Swapping residues in a nanobody against a YgjP-like metallopeptidase domain

Our target today is the YgjP-like metallopeptidase domain-containing protein from Stella, or possibly one domain of it. Metallopeptidases are enzymes that use a metal ion to cut peptide bonds. The binder is a nanobody of 119 residues, and residues in both chains are numbered sequentially along the sequences shown here.

Target sequence: MRSLHFDGMELAVRLKVHPRACRIVLRVDPQDASIDLVVPRGVRLAEAVAFARSKGEWIRRRIEALPPKVPFVDGNVIPVLGCDRRIRHRGLRCAEARGAVWTEEPGELHVVGEDAHLPRRIADWLKLQAREDFARRARLFAETTGQEVRRVVVRDTRSRWGSCAVDGTLSFSWRLVHAPAFVIDYVVAHEVAHLTEMNHGRHFWAVVDRLVPDSGRPRAWLRVKGGSLLRFG

Starting design: EVQLQESGGGLVQAGGSLRLSCAASGRTFDTDDMGWFRQAPGKEREFVAEIAPGDGPTYYADSVKGRFTISRDNAKNTVYLQMNSLKPEDTAVYYCAAYEDLGPNPDYWGQGTQVTVSS

Everything here is computed, structures and outcomes alike: each verdict reflects how a structure prediction model rates the interface, and no assay stands behind it. Whether any of these designs really binds is unknown.

Let's look at how the starting design sits. Two acids of the binder, Asp33 in CDR1 and Glu50 in CDR2, each form salt bridges with the target's Arg219 and Arg223. Further along CDR2, Ala52, Pro53 and Pro57 lean on the target's Trp205, while Asp55 lies against Arg202. In CDR3, Tyr99 rests on Arg223, Asp101 pairs with Arg160, and Leu102 reaches Tyr186, Val187 and His190, with its backbone hydrogen-bonded to that of Trp161. Next to it, the backbone of Gly103 bonds to Arg223, and Pro104 covers Arg158, Ser159 and Trp161. Each mutant is built on the best design so far and compared with it.

The first mutant carries one swap in CDR1, Asp33 to Val. It is predicted to be harmful, so the starting design stays in place. Asp33 had been paired with the target's Arg219 and Arg223. With Val there, the model no longer settles on a reliable placement, so the new contacts can't be read. A likely reason is charge: Val can't answer two positive arginines.

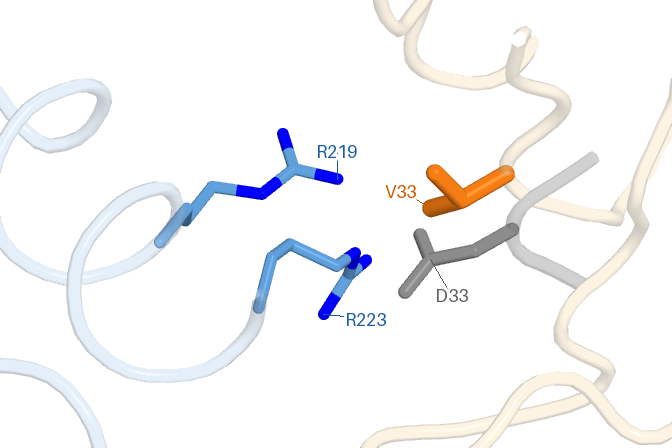
Asp33 to Val, with the old side chain in gray, the new one in orange and the target's Arg219 and Arg223 in blue. Dashes in these pictures mark polar contacts in a single prediction; the text follows the consensus of the predictions, so the two can differ.

The next mutant moves to CDR2, with the swap Glu50 to Gln. This one is also expected to reduce affinity, and it is set aside. Glu50 shares the same two target arginines, Arg219 and Arg223, with Asp33. Gln is close to Glu in size and still polar, but it is neutral, and again the model finds no trustworthy placement. The negative charge itself is probably what matters here.

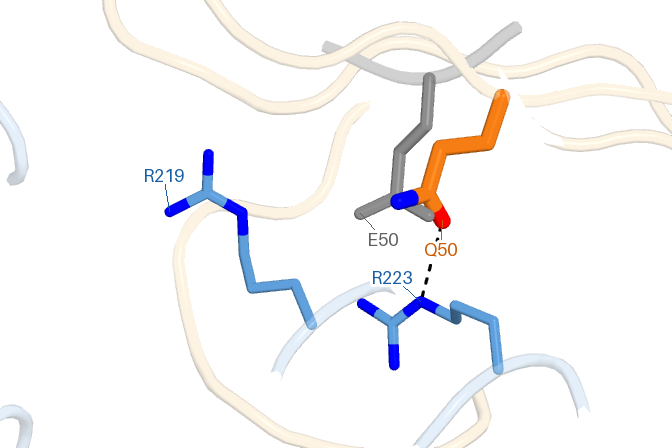
Glu50 to Gln, beside the target's Arg219 and Arg223.

Now to CDR3, and the swap Pro104 to Ile. It is predicted to boost binding by a large margin, and it becomes the best design so far. Pro104 touched Arg158, Ser159 and Trp161 of the target. Ile104 keeps those, adds Arg160 and Leu230, and gains a backbone-to-backbone hydrogen bond with Ser159. Nearby, Glu100 takes over the salt bridge to Arg160, while Asp101 gives it up and hydrogen-bonds to His190 and His194 instead. The larger greasy side chain probably fills this patch better.

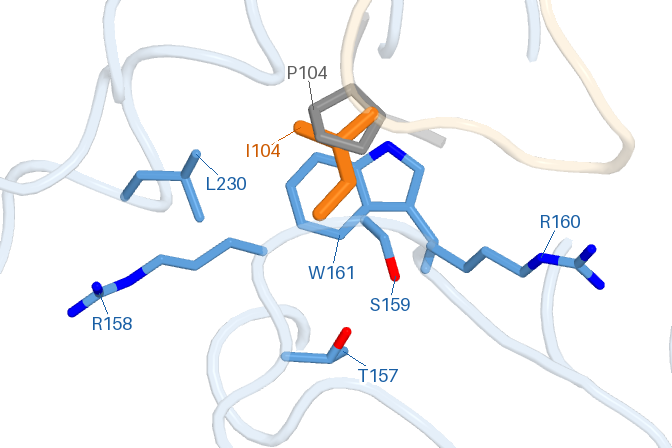
Pro104 to Ile, with the target's Thr157, Arg158, Ser159, Arg160, Trp161 and Leu230.

Back in CDR2, the swap is Gly56 to Tyr. The mutant is predicted to diminish binding, and it isn't kept. Gly56 only grazed the target's Trp205, whereas Tyr56 lies firmly against Trp205 and Gly216. But its neighbours pay: Pro53 loses its backbone hydrogen bond to Trp205, and Pro57 loses its contact with the same residue. Perhaps the bulky ring simply crowds them out.

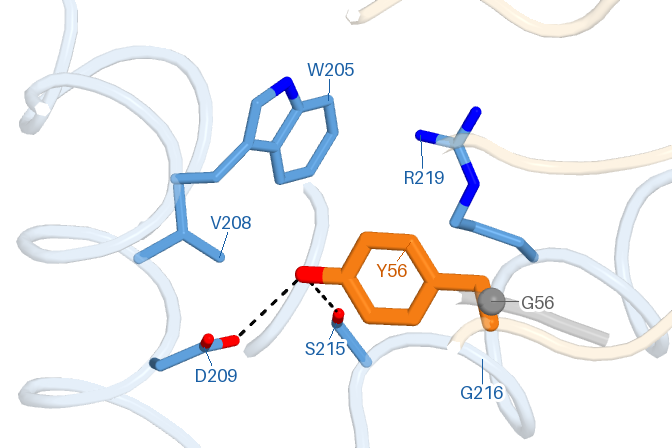
Gly56 to Tyr, the old binder laid onto the new pose, with the target's Trp205, Val208, Asp209, Ser215, Gly216 and Arg219.

Another glycine next, this time in CDR3: Gly103 to Tyr. This swap is predicted to be harmful, and the Ile104 design remains the one to beat. Gly103 offered the target's Arg223 a backbone hydrogen bond. Tyr103 gives that up, contacts Ser159 and Arg160, and hydrogen-bonds to Arg160. So a visible new bond doesn't guarantee a gain; the cost may lie in fitting a large side chain where there was none.

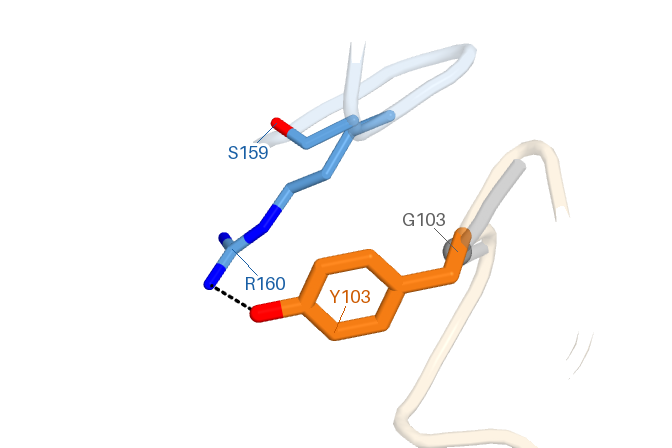
Gly103 to Tyr, with the target's Ser159 and Arg160.

The swap in the next mutant is Tyr59 to Asn, at the far end of CDR2. It is predicted to be harmless, with no clear change either way, so it isn't carried forward. Tyr59 rested on the target's Gly216. Asn59 still does, touches Ala220 too, and its side chain hydrogen-bonds to the backbone of Gly216. The lost aromatic bulk and the gained polar bond may roughly cancel.

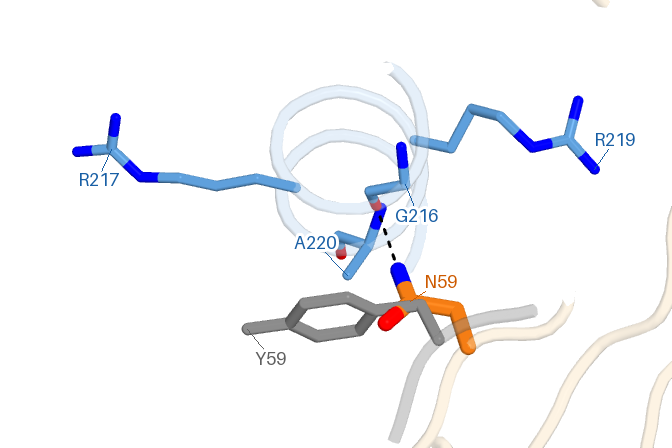
Tyr59 to Asn, with the target's Gly216, Arg217, Arg219 and Ala220.

Now three swaps arrive together: Tyr59 to Trp in CDR2, and Tyr99 to Leu and Leu102 to Met in CDR3. The combination is predicted to be helpful, and it becomes the best design so far. Trp59 reaches the target's Trp205, Gly216 and Arg219 and hydrogen-bonds to Ser215. Leu99 keeps the contact with Arg223, and Met102 holds His190 while also touching Tyr186 and Val187. The whole binder shifts as well, bringing framework residues Phe37 and Glu44 to Val224 and Lys225. With three changes and a moved pose, we can't say which swap earns the gain.

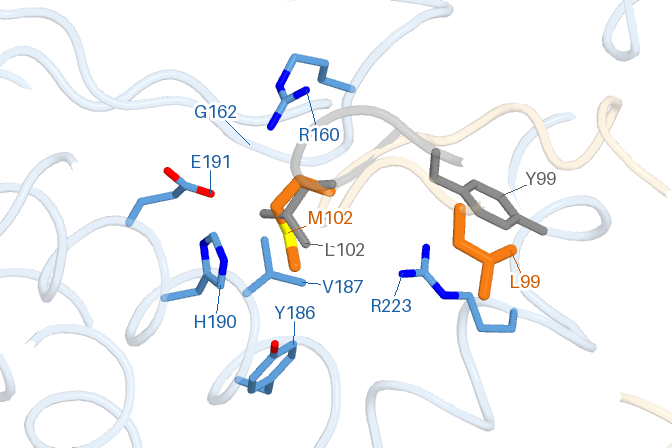
Leu102 to Met and Tyr99 to Leu, with the target's Arg160, Gly162, Tyr186, Val187, His190, Glu191 and Arg223.

With that design in hand, we return to position 104 and trim the side chain, Ile104 to Val. The swap is predicted to be harmless, and Ile stays. Val104 drops the contact with the target's Thr157 but keeps Arg158, Ser159, Arg160, Trp161 and Leu230, along with the backbone pairing to Ser159. Both side chains are greasy and branched, which probably explains why the model hardly distinguishes them.

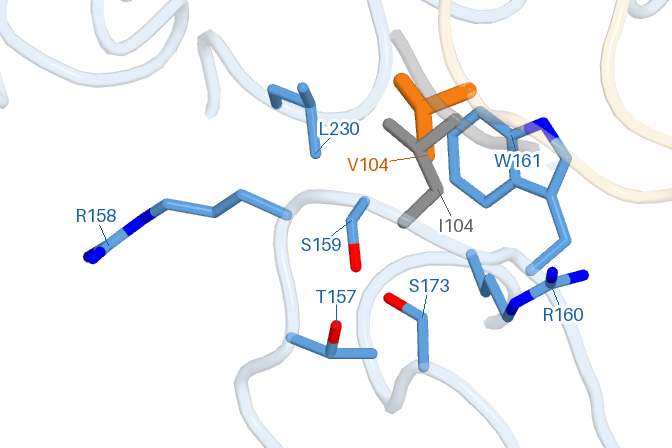
Ile104 to Val, with the target's Thr157, Arg158, Ser159, Arg160, Trp161, Ser173 and Leu230.

One of the recent arrivals is tested next, Met102 to His. Affinity is expected to be reduced, and Met102 stays. This is a puzzling one. His102 keeps the backbone pairing with the target's Trp161 and the contacts with Tyr186, Val187 and His190, and it even adds hydrogen bonds to Tyr186 and Glu191. Apart from Ile104 losing touch with Thr157, little goes missing, so the contacts don't explain the drop.

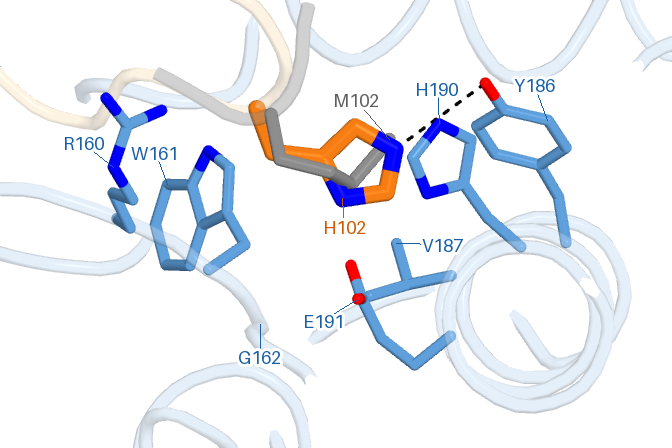
Met102 to His, with the target's Arg160, Trp161, Gly162, Tyr186, Val187, His190 and Glu191.

Right beside it, the swap is Asp101 to Glu. It is expected to enhance affinity, and it gives us a new best design so far. Asp101 held a salt bridge with the target's Arg219 and hydrogen bonds to His190 and His200. Glu101 keeps the salt bridge and the bond to His190, and now lies against His190, His200 and Trp205. The charge is unchanged and the side chain is longer, so the extra reach is the likely benefit.

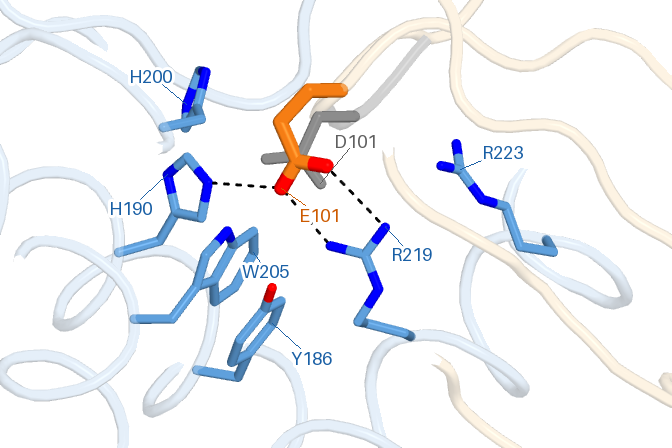
Asp101 to Glu, with the target's Tyr186, His190, His200, Trp205, Arg219 and Arg223.

In CDR2 again, we try Pro57 to Arg. The model predicts a harmless swap, and Pro57 is retained. Pro57 rests on the target's Trp205. Arg57 does too, and adds a salt bridge with Asp209 and a hydrogen bond to Ser215. On paper that looks like a gain, yet the prediction barely moves; perhaps a bond at this spot adds little to what is already there.

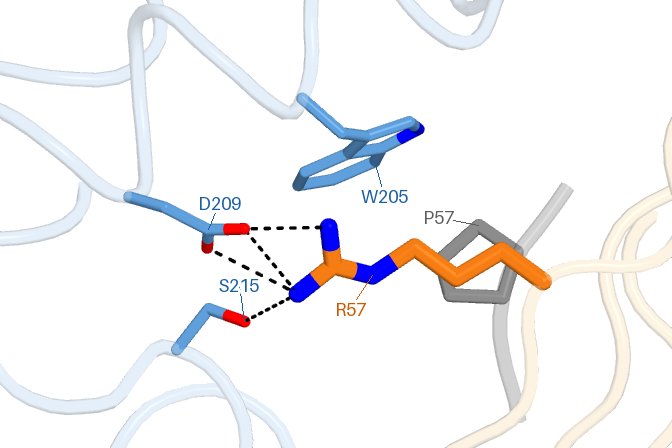
Pro57 to Arg, with the target's Trp205, Asp209 and Ser215.

The next mutant combines Gly56 to Ser, Pro57 to Arg and Gly103 to Tyr. Together they are predicted to diminish binding, and none is kept. Ser56 hydrogen-bonds to the backbone of the target's His200, Arg57 pairs with Asp209, and Tyr103 bonds to Arg160, while Glu101 loses its contact with Trp205. Arg57 was harmless alone, so suspicion falls on the other two swaps or on the mixture, but this mutant can't separate them.

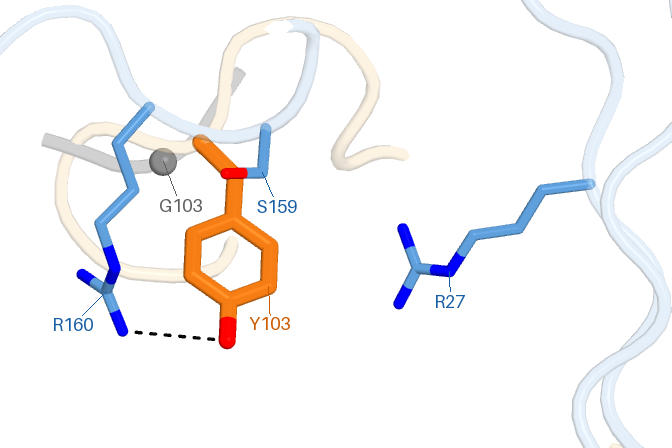
Gly103 to Tyr from the triple mutant, with the target's Arg27, Ser159 and Arg160.

Another trio follows: Ala52 to Pro, Gly56 to Ser and Gly103 to Tyr. Here the predicted effect is strongly harmful, and the best design so far is unchanged. Position 52 has no steady target contact before or after. Ser56 again bonds to the backbone of His200, and Tyr103 to Arg160, but Trp59 loses its hydrogen bond to Ser215 and Asn105 its contact with Pro30. The blame can't be divided from this mutant alone.

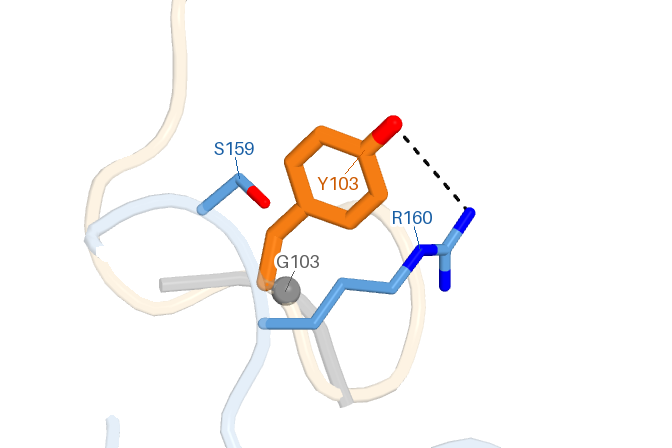
Gly103 to Tyr from this second trio, with the target's Ser159 and Arg160.

Three different positions change next: Asp33 to Gln, Leu99 to Asp and Ile104 to Leu. This set is predicted to diminish binding severely, and it is dropped. Gln33 loses both salt bridges and only skims the target's Trp205 and Arg219. Asp99 gains one with Arg223, but Glu101 loses its own with Arg219. Leu104 keeps Ser159 and Trp161 and lets go of Arg158, Arg160 and Leu230. The lost charge pairing probably contributes, though the swaps can't be weighed one by one.

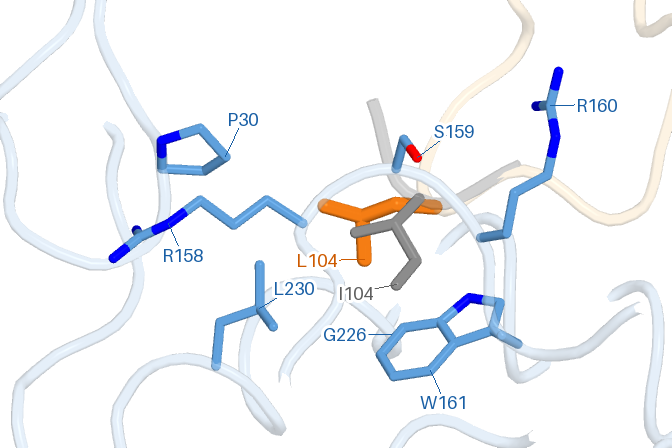
Ile104 to Leu, with the target's Pro30, Arg158, Ser159, Arg160, Trp161, Gly226 and Leu230.

Now Gly103 to Tyr comes alone, in the current background. It is expected to reduce affinity by a large margin, and Gly103 stays. The glycine only brushes the target's Ser159, Arg160, Trp161 and Arg223; Tyr103 sits against Arg160 and hydrogen-bonds to it. As before, the bond doesn't rescue the swap, and added bulk is the plausible culprit. Since it does this much harm by itself, Tyr103 may well account for much of the trouble in the two trios that carried it.

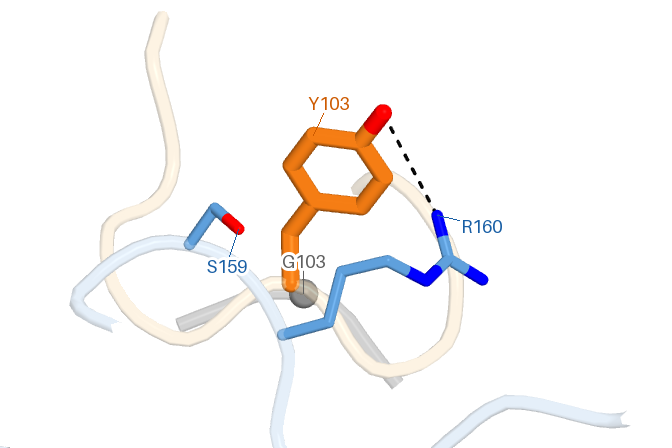
Gly103 to Tyr as a single swap, with the target's Ser159 and Arg160.

Its companion from those trios, Gly56 to Ser, is also tried alone. This swap is predicted to be harmless, and the glycine is kept. Neither Gly56 nor Ser56 makes a steady contact with the target here, and the only listed difference is that Asn105 loses Pro30. A small side chain that touches nothing would be expected to change little.

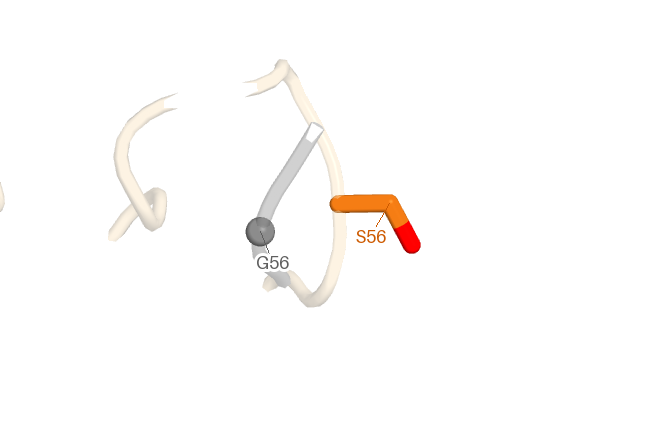
Gly56 to Ser, with no target residue close enough to be drawn.

The next mutant brings Asp33 to Leu, Glu50 to Leu and Gly103 to Arg. Together they are predicted to be severely harmful, and the best design so far stands. Leu33 and Leu50 abandon all the salt bridges with the target's Arg219 and Arg223, keeping only loose or greasy contact. Arg103 places a positive charge near the target's Arg160, which is positive too. Lost attraction and new repulsion both fit the result, but their shares can't be told apart.

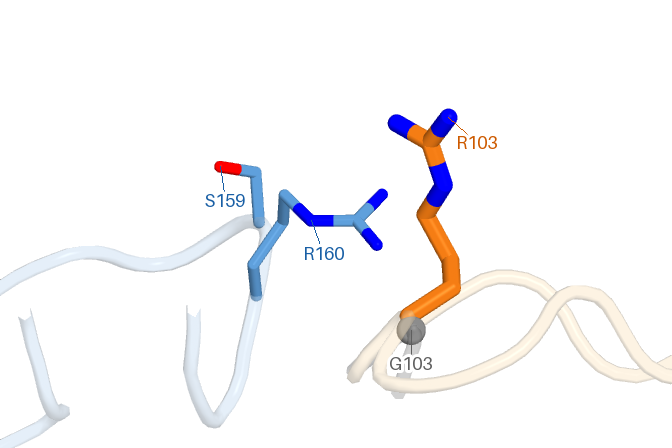
Gly103 to Arg, with the target's Ser159 and Arg160.

That leaves the design with Glu101 as the overall best, predicted to bind far better than the start. It differs from the start by five swaps: Tyr59 to Trp, Tyr99 to Leu, Asp101 to Glu, Leu102 to Met and Pro104 to Ile.

Final design: EVQLQESGGGLVQAGGSLRLSCAASGRTFDTDDMGWFRQAPGKEREFVAEIAPGDGPTWYADSVKGRFTISRDNAKNTVYLQMNSLKPEDTAVYYCAALEEMGINPDYWGQGTQVTVSS

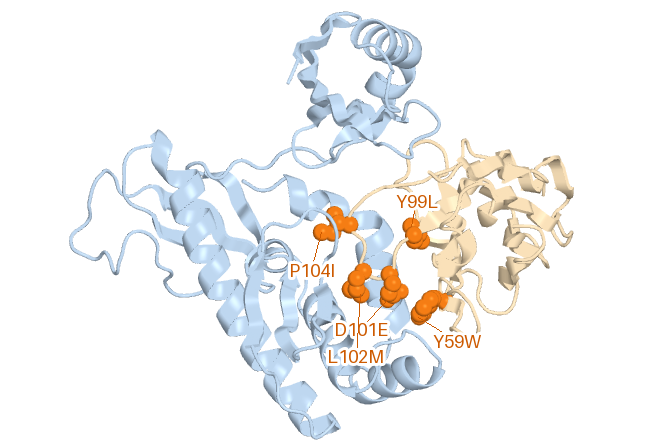
The whole final complex, with the target in pale blue, the binder in pale orange and the side chains that differ from the start as orange spheres.

So what does this target want from a binder? Above all, the predictions favor negative charge facing its arginines. Asp33 and Glu50 hold Arg219 and Arg223, and losing either acid alone is predicted to hurt. At position 101 an acid also works, and the longer Glu is preferred to Asp.

Second, they favor a greasy, branched side chain at position 104, over Arg158 to Trp161 and Leu230. Ile is far better than Pro there, and Val does about as well. Leu appears only in a losing trio, so it remains open.

Position 102 favors Met over His, against Tyr186, Val187 and His190. Trp59 and Leu99 belong to the winning set, but they came in together with Met102, so their separate worth is unproven.

As for what to avoid, keep position 103 as glycine: Tyr is predicted to hurt there in two backgrounds, despite its bond to Arg160, and Arg appears only in a losing trio. At position 56, stay small, since Ser is tolerated and Tyr is not. Position 57 accepts Pro or Arg alike. And keep in mind that a new hydrogen bond or salt bridge in a model is no promise of a better prediction, let alone of real binding.